A binder for this site on the UPF0587 protein GA18326-like from Nicotiana must satisfy two kinds of chemistry at once. Strands and loops present valine, leucine and aromatic side chains, which favor burial, among polar side chains and backbone groups, which need hydrogen-bond partners once water is displaced. The structures and binding changes described here all come from computational modelling of the interface, and none is measured.

Target, possibly one domain of the protein: MKFLLQISAELENVCSLRPDGNGGVNSVTMPYFFHLNCEKCGEITDEQCTYLNQRVNHKGKTYNHVLKCKGCDRVGTVKLISGSGKEYTAADSGAYVPLMVFDVEGLLMHRYVFNGGWEVFPVSGNSIKVNLVGGGFVGDGVAPPVVRNLRSRFVRK

Starting binder, a 91-residue minibinder: VSEEQQQQQQQQRQYEQLERFYRQIERQYRRRQQQRQRRNSSSLSDDEIIYENQFQNFERLLRYFQQELQQGQRFSPETVRHFERLYRRLQ

This is the structural model for those sequences.
Amino acid sequence: MKFLLQISAELENVCSLRPDGNGGVNSVTMPYFFHLNCEKCGEITDEQCTYLNQRVNHKGKTYNHVLKCKGCDRVGTVKLISGSGKEYTAADSGAYVPLMVFDVEGLLMHRYVFNGGWEVFPVSGNSIKVNLVGGGFVGDGVAPPVVRNLRSRFVRK
Amino acid sequence: VSEEQQQQQQQQRQYEQLERFYRQIERQYRRRQQQRQRRNSSSLSDDEIIYENQFQNFERLLRYFQQELQQGQRFSPETVRHFERLYRRLQ
């Protein structure tokens, strides 16, 4: 089952917000943090982490992540599909923009978690690697870059 | 103690905590590899596959944060707590 991760933010004095590292929204160094729930028993997992280039072989197939439901011992799988994501720009401020497709088996997407791996590109000055765990970012200077009201959602495709 | 010194001390404590986590996890991984070799099995169970995946993800995340700390990045206490939660899942 496929879910589209979308994000929204309110930007001030910021040209764009994107995953840090080479490749932007296709960055292989971007850690994705999320919770899932078991399709069979509904148990919500602890926080999980994976990457676009993480490879796990399970029963002759390759996935980005594999886990077991603590409630029913069913094995679930996660595959990330790049290509649908867009850079979050100032023109997008306040709207939801696609980032990544999650293809999951035995699982449903519960929640995305903002954590490390983000970079802010201010209107003026150099880009800044940021941690968004607190729900935003406020920079320095006369016209500081601001990221606030961070939200995310999973939309079934 | 100046504001700069307080920030440098916090960064050093975060770096040392991450190093401690890495050493503890590496020891656990080495013990599991030794036990697997003694069983003389070439295939991995589902539990072993899941542990290997979690260990690889944790190791990548550790290296990422250590590199960012060496480049002067500062992390909130909340970021460190998330890292502690990931570490506990490998226990």

The binder initially engages through its second and third helices. On helix 2, Ile50 rests against target Val66, Leu67 and Lys68, while Asn53, Asn57 and Tyr64 supply hydrogen bonds. Helix 3 reaches target Asn131 and Val133. Each mutant is compared with the parent, the best design up to that point.

The mutant p.Gln71Ile/p.Thr79Pro is likely, relative to the parent, strongly detrimental to binding the target. Binder Gln71 only grazes target Lys129, whereas Thr79 hydrogen-bonds to target Asn131. Proline lacks both the hydroxyl and the backbone NH and may distort helix 3. The mutant has no reliable docked structure, however, and neither edit is tested alone.

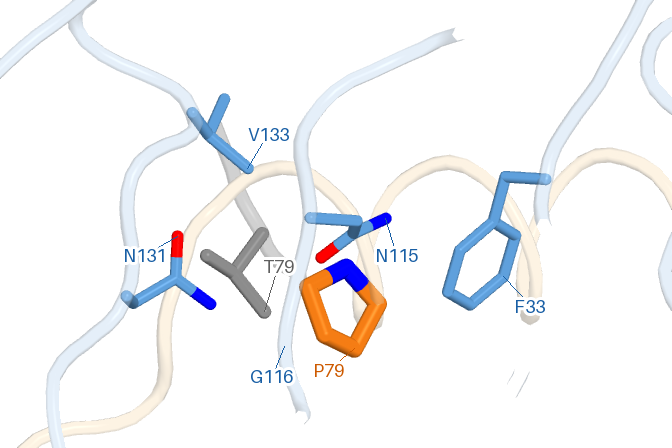
The p.Thr79Pro edit, superposed near target Asn115, Asn131 and Val133, with the old side chain gray, the new one orange and target residues blue. Each close-up shows one of several predicted models, with close polar atoms joined by dashes; the text follows the consensus of the predictions, so the two can differ.

Where p.Ile50Val/p.Gln67Arg/p.Glu78Arg is made, predicted affinity falls steeply. Valine shortens the binder side chain lying against target Val66, Leu67 and Lys68, and arginine reverses the charge beside target Val133. Binder Gln67 has no stable contact to lose. With the mutant's placement uncertain, the contacts cannot identify a cause.

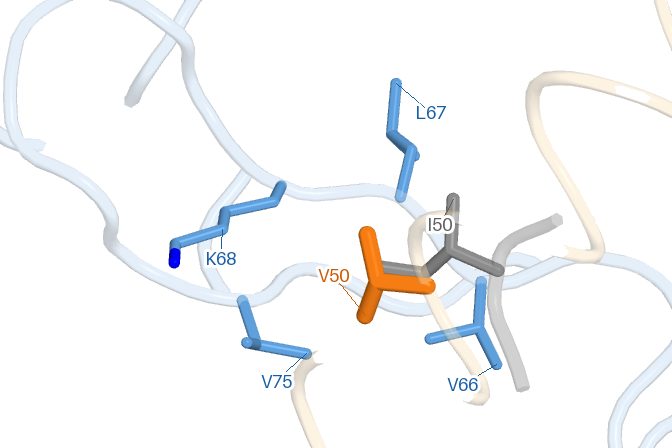
The p.Ile50Val edit with target Val66, Leu67, Lys68 and Val75.

With p.Gln67Arg/p.Thr79Ser, the binder is predicted to hold the target far more firmly. Binder Arg67 reaches target Thr29, where glutamine had no steady partner. Ser79 exchanges threonine's hydrogen bond to target Asn131 for side-chain and backbone bonds to target Asn115. On helix 2, Gln56 and Arg60 find new backbone partners in target Arg55 and Asn53, while Leu61 leaves target Pro31. The longer reach at 67 and smaller hydroxyl residue at 79 may together let the helices reseat. Both edits are carried forward in the new parent.

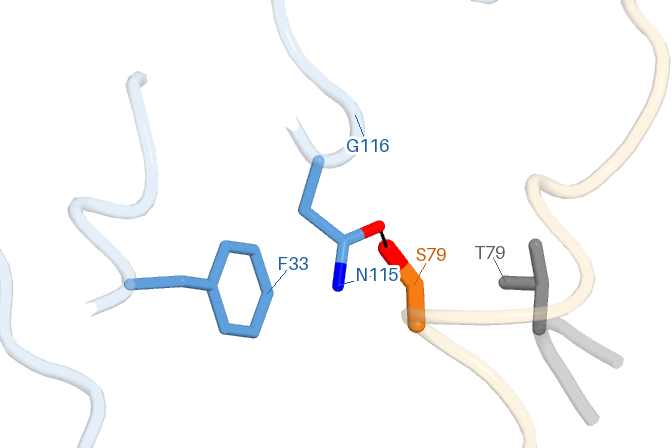
The p.Thr79Ser edit, superposed near target Phe33, Asn115 and Gly116.

Relative to this parent, p.Asn53Ser/p.Asn57Thr/p.Tyr64Gln is likely very unfavorable for binding. Binder Asn53 hydrogen-bonds to target Gln54, His65 and the Val66 backbone, and Asn57 to the target Cys49 backbone. Binder Tyr64 covers target Pro31 and Gly117 and bonds to the latter's backbone. Shortening both asparagines and removing the ring may disturb too much at once, although no dependable complex emerges to show this.

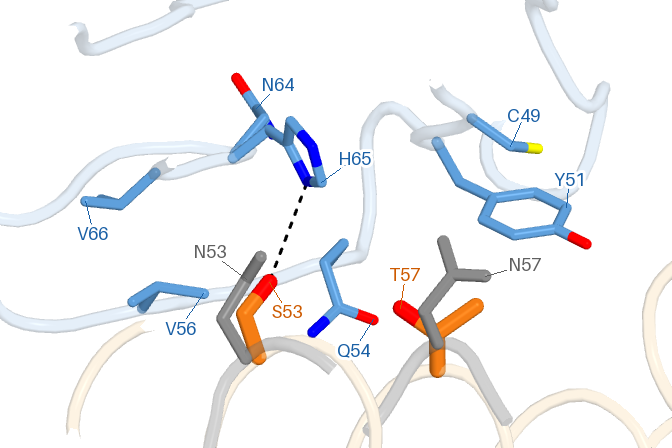
The p.Asn53Ser/p.Asn57Thr edits with target Cys49, Gln54, His65 and Val66.

Where p.Ser45Thr/p.Asn53Ser/p.Tyr64Gln is made, computed affinity drops sharply, and the binding mode is unresolved. Binder Ser45 lies in a loop without lasting target contact, so suspicion falls on positions 53 and 64. Keeping binder Asn57 does not protect this combination.

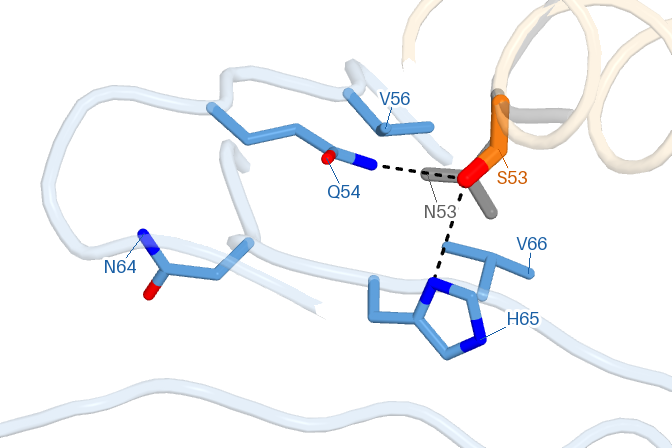
The p.Asn53Ser edit with target Gln54, Val56, His65 and Val66.

With p.Ile50Val/p.Asn53Ser/p.Tyr64Gln, the modelled hold on the target is much weaker. Binder positions 50 and 53 lie about a helical turn apart and both meet target Val66, so shrinking them could loosen that contact just as the Tyr64 ring is lost. The model offers no credible arrangement to confirm it.

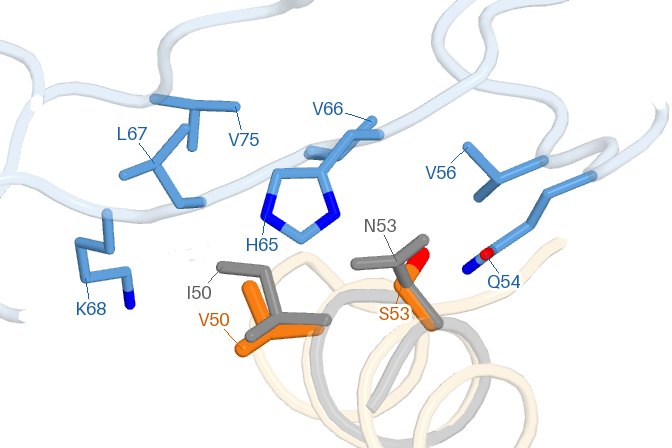
The p.Ile50Val/p.Asn53Ser edits, superposed near target His65, Val66, Leu67 and Lys68.

The mutant p.Asn53Ser/p.Glu78Arg is likely highly detrimental to binding, relative to the parent. Binder Glu78 lies against target Val133 and bonds through its backbone to target Asn115, while Asn53 ties helix 2 to the target His65 region. The mutant cannot be placed reliably even with binder Tyr64 intact, so loss of that ring cannot explain every setback involving Ser53.

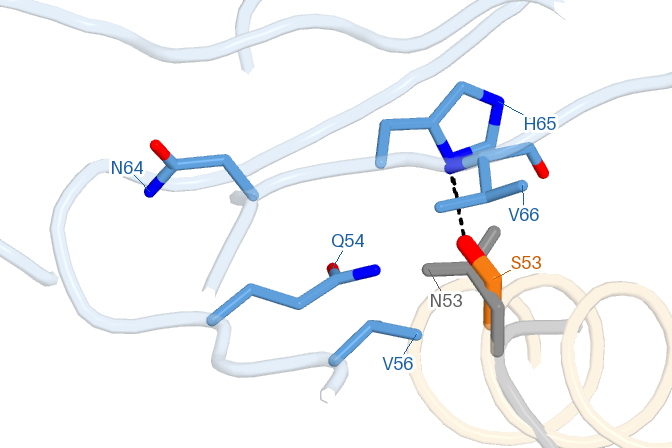
The p.Asn53Ser edit beside target Gln54, Asn64, His65 and Val66.

Where p.Leu61Phe/p.Glu68Leu/p.Glu78Asp is made, expected affinity declines heavily. Binder Leu61 only brushes target Phe33, Cys49 and Tyr51, but that need not mean a ring fits there. Leu68 removes a negative charge near target Asp20, and Asp78 offers less aliphatic surface to target Val133. Any benefit from relieving the repulsion is hidden, and no trustworthy geometry separates these effects.

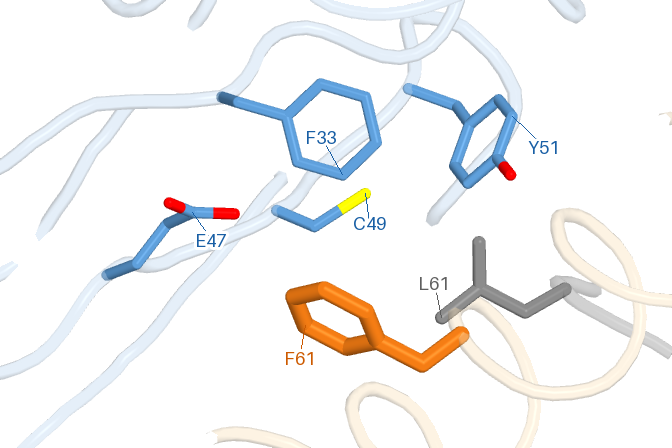
The p.Leu61Phe edit with target Phe33, Glu47, Cys49 and Tyr51.

With p.Ile49Phe/p.Gln56Asn/p.Glu68Asp, the binder is expected to grip much less firmly, without a well-defined position. Binder Ile49 contacts target His58, where phenylalanine may be too bulky. Asn56 may fall short of the target Arg55 backbone that glutamine reaches, and Asp68 retains the like charge near target Asp20. These possibilities remain untested individually.

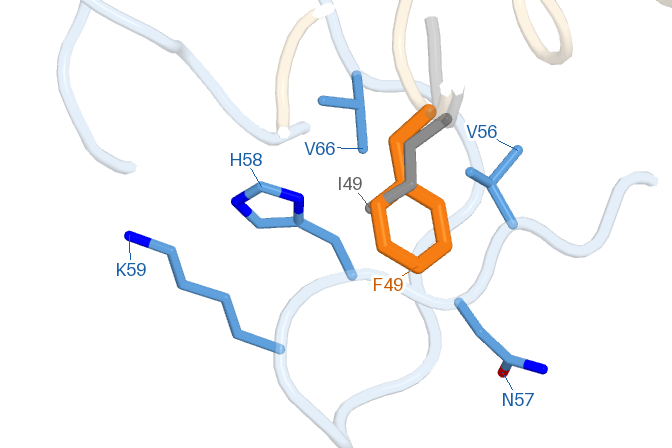
The p.Ile49Phe edit with target Val56, His58 and Val66.

Compared with the parent, p.Ile50Trp/p.Leu61Phe/p.Glu78Leu is likely very harmful to binding. Tryptophan demands much more room than isoleucine against target Val66, Leu67 and Lys68, phenylalanine again enlarges binder position 61, and leucine removes the charge beside target Val133. Crowding is plausible, but no convincing complex is obtained. Added hydrophobicity does not suffice in this combination.

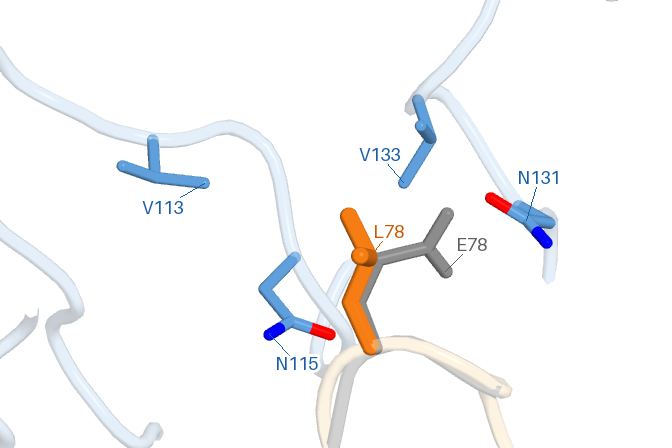
The p.Glu78Leu edit, superposed near target Val113, Asn115, Asn131 and Val133.

Where p.Asp46Thr/p.Gln73Ser/p.Arg85Tyr is made, predicted affinity sinks substantially. Binder Asp46 hydrogen-bonds to target His58 and touches Val75, binder Gln73 leans on target Lys129, and binder Arg85 forms a salt bridge with target Glu47. Tyrosine cannot preserve that charge pair, and the other replacements have less reach or no charge. The losses may add up, though the mutant's orientation is undetermined.

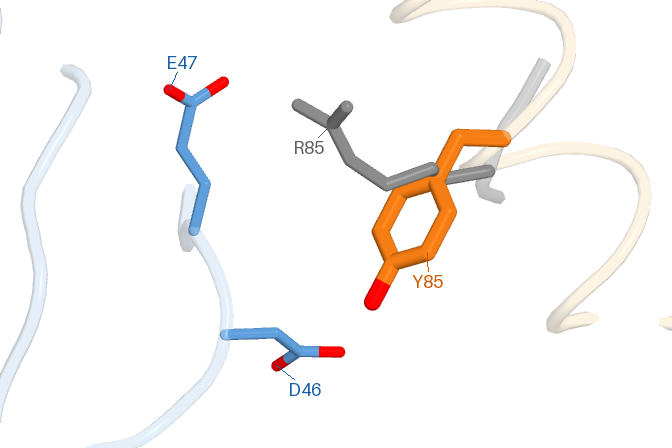
The p.Arg85Tyr edit, superposed near target Asp46 and Glu47.

With p.Asn53Ser/p.Tyr64Gln, the binder is computed to hold far less firmly and again lacks a reliable placement. This pair is thus enough to produce the loss seen when a third edit accompanies it. Glutamine can hydrogen-bond but lacks the flat surface that tyrosine lays over target Pro31 and Gly117. Its effect is still not separated from that of binder Ser53.

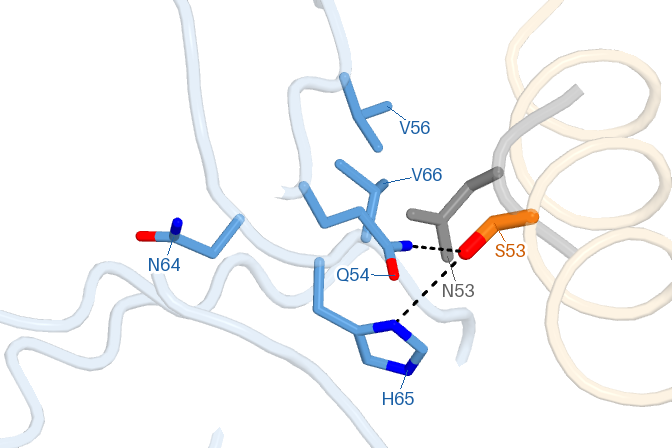
The p.Asn53Ser edit with target Val56, Asn64, His65 and Val66.

The mutant p.Ile49Val/p.Asn53Ser/p.Asn57Thr is likely, relative to the parent, beneficial for binding the target. Binder Val49 keeps isoleucine's contact with target His58 and adds Val56 and Val66. Ser53 retains hydrogen bonds to target His65 and the Val66 backbone but gives up Gln54. Binder Thr57 picks up that Gln54 bond while preserving the one to the target Cys49 backbone. Binder Glu52 now meets target Val56, and Glu68 no longer sits close to target Asp20.

Smaller side chains on successive turns may let helix 2 settle closer to the strands. The same Ser53 and Thr57 fare badly alongside Ile49 and Gln64, so their value appears to depend on Val49, Tyr64 or both. All three edits pass into the new parent.

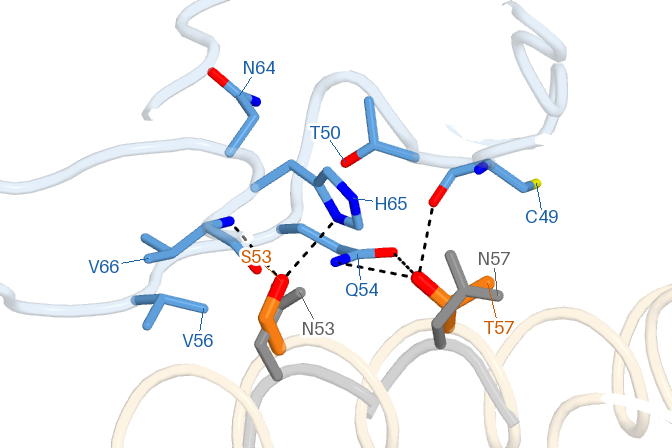
The p.Asn53Ser/p.Asn57Thr edits with target Cys49, Gln54, Val56, His65 and Val66.

Where p.Ile50Val/p.Glu68Gln is made, modelled affinity is essentially preserved. Binder Val50 keeps target Val66 and Leu67 but loses Lys68. Binder Ser53 gains contact with target Val56 as Asp46 loses its bond to target His58. Neither residue at binder position 68 engages the target steadily, which may explain why removing the charge brings no evident gain. The parent is retained.

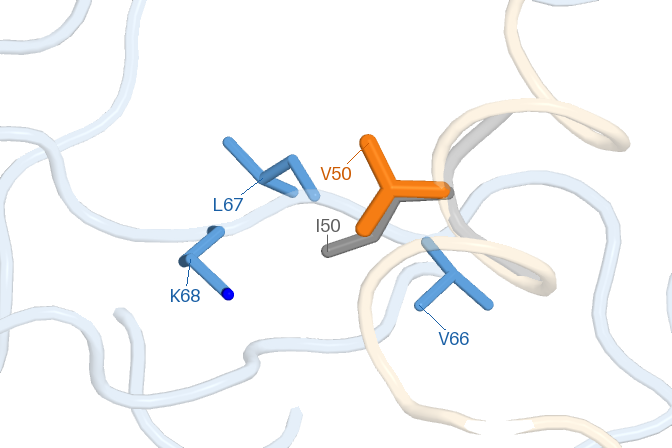
The p.Ile50Val edit with target Val66, Leu67 and Lys68.

With p.Ile50Val/p.Glu52Ile/p.Phe58Met, the binder is predicted to hold about as firmly as before. Val50 again releases target Lys68, and Ile52 only skims target Val56, which glutamate lay against. Binder position 58 stays clear of the interface. New contacts from binder Ser53 to target Gln54 and Val56 may compensate. Valine at 50 thus seems tolerable in this background, but the parent stands.

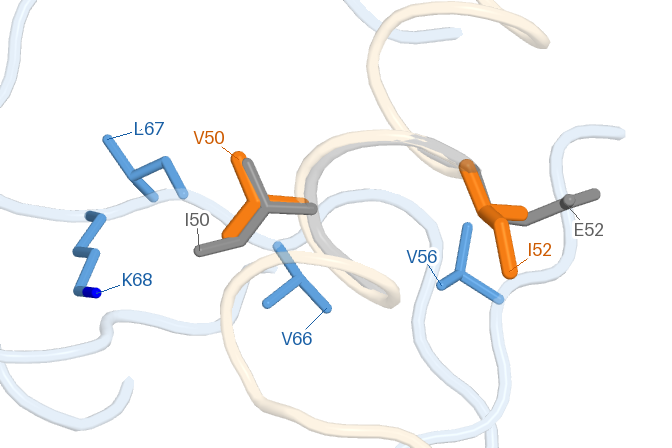
The p.Ile50Val/p.Glu52Ile edits with target Val56, Val66, Leu67 and Lys68.

Relative to the parent, p.Leu61Gln/p.Glu78Arg is likely neutral for binding. Binder Gln61, like leucine, lies only lightly against target Phe33, Cys49 and Tyr51. Arg78 keeps target Val133, touches Asn115 and forms a salt bridge with target Glu47. However, binder His82 loses its hydrogen bond to that same glutamate, and Ser79 its backbone bond to target Asn115, suggesting an exchange without net gain. Arg78 is accommodated here despite its presence in earlier poor mutants, and the parent is kept.

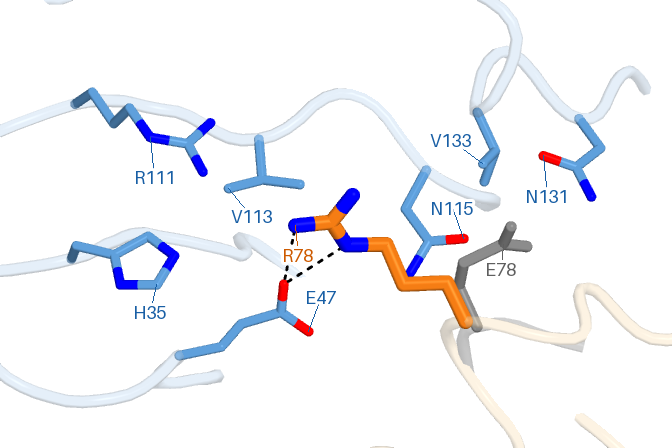
The p.Glu78Arg edit with target Glu47, Asn115, Asn131 and Val133.

The best design overall carries p.Ile49Val/p.Asn53Ser/p.Asn57Thr/p.Gln67Arg/p.Thr79Ser. It is predicted to bind far better than the starting binder, through a confidently modelled interface.

Final binder: VSEEQQQQQQQQRQYEQLERFYRQIERQYRRRQQQRQRRNSSSLSDDEVIYESQFQTFERLLRYFQRELQQGQRFSPESVRHFERLYRRLQ

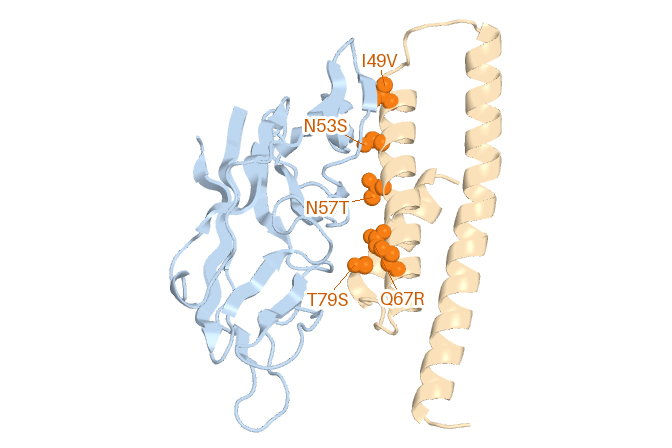
The whole final complex, with the target pale blue, the binder pale orange and side chains that differ from the start as orange spheres.

The predictions favor a binder whose helix 2 brings compact side chains to the target's strands. These are aliphatic at 49 and 50, against target Val56, His58, Val66 and Leu67, and hydroxyl-bearing at 53 and 57, for target His65, Gln54 and the Val66 and Cys49 backbones. Longer polar residues, binder Gln56 and Arg60, reach the adjacent loop backbone. Binder Tyr64 covers target Gly116 and Gly117, Arg67 extends to target Thr29, and Ser79 bonds to target Asn115. The favored design also pairs binder Asp47 with target Lys68, and binder Arg85 and Arg89 with target Glu47 and Asp46, while binder His82 nestles by target Phe33 and Glu47.

Binder positions 52, 58, 61, 68 and 78 accept the particular replacements tried in the final background without predicted gain. The predictions discourage aromatic bulk at 49, 50 or 61, proline at 79, glutamine at 64, and replacing Asp46 and Arg85, although each is seen only alongside other edits. They favor Ser53 together with Val49, Thr57 and Tyr64, so neighboring turns of this helix are best designed as a unit.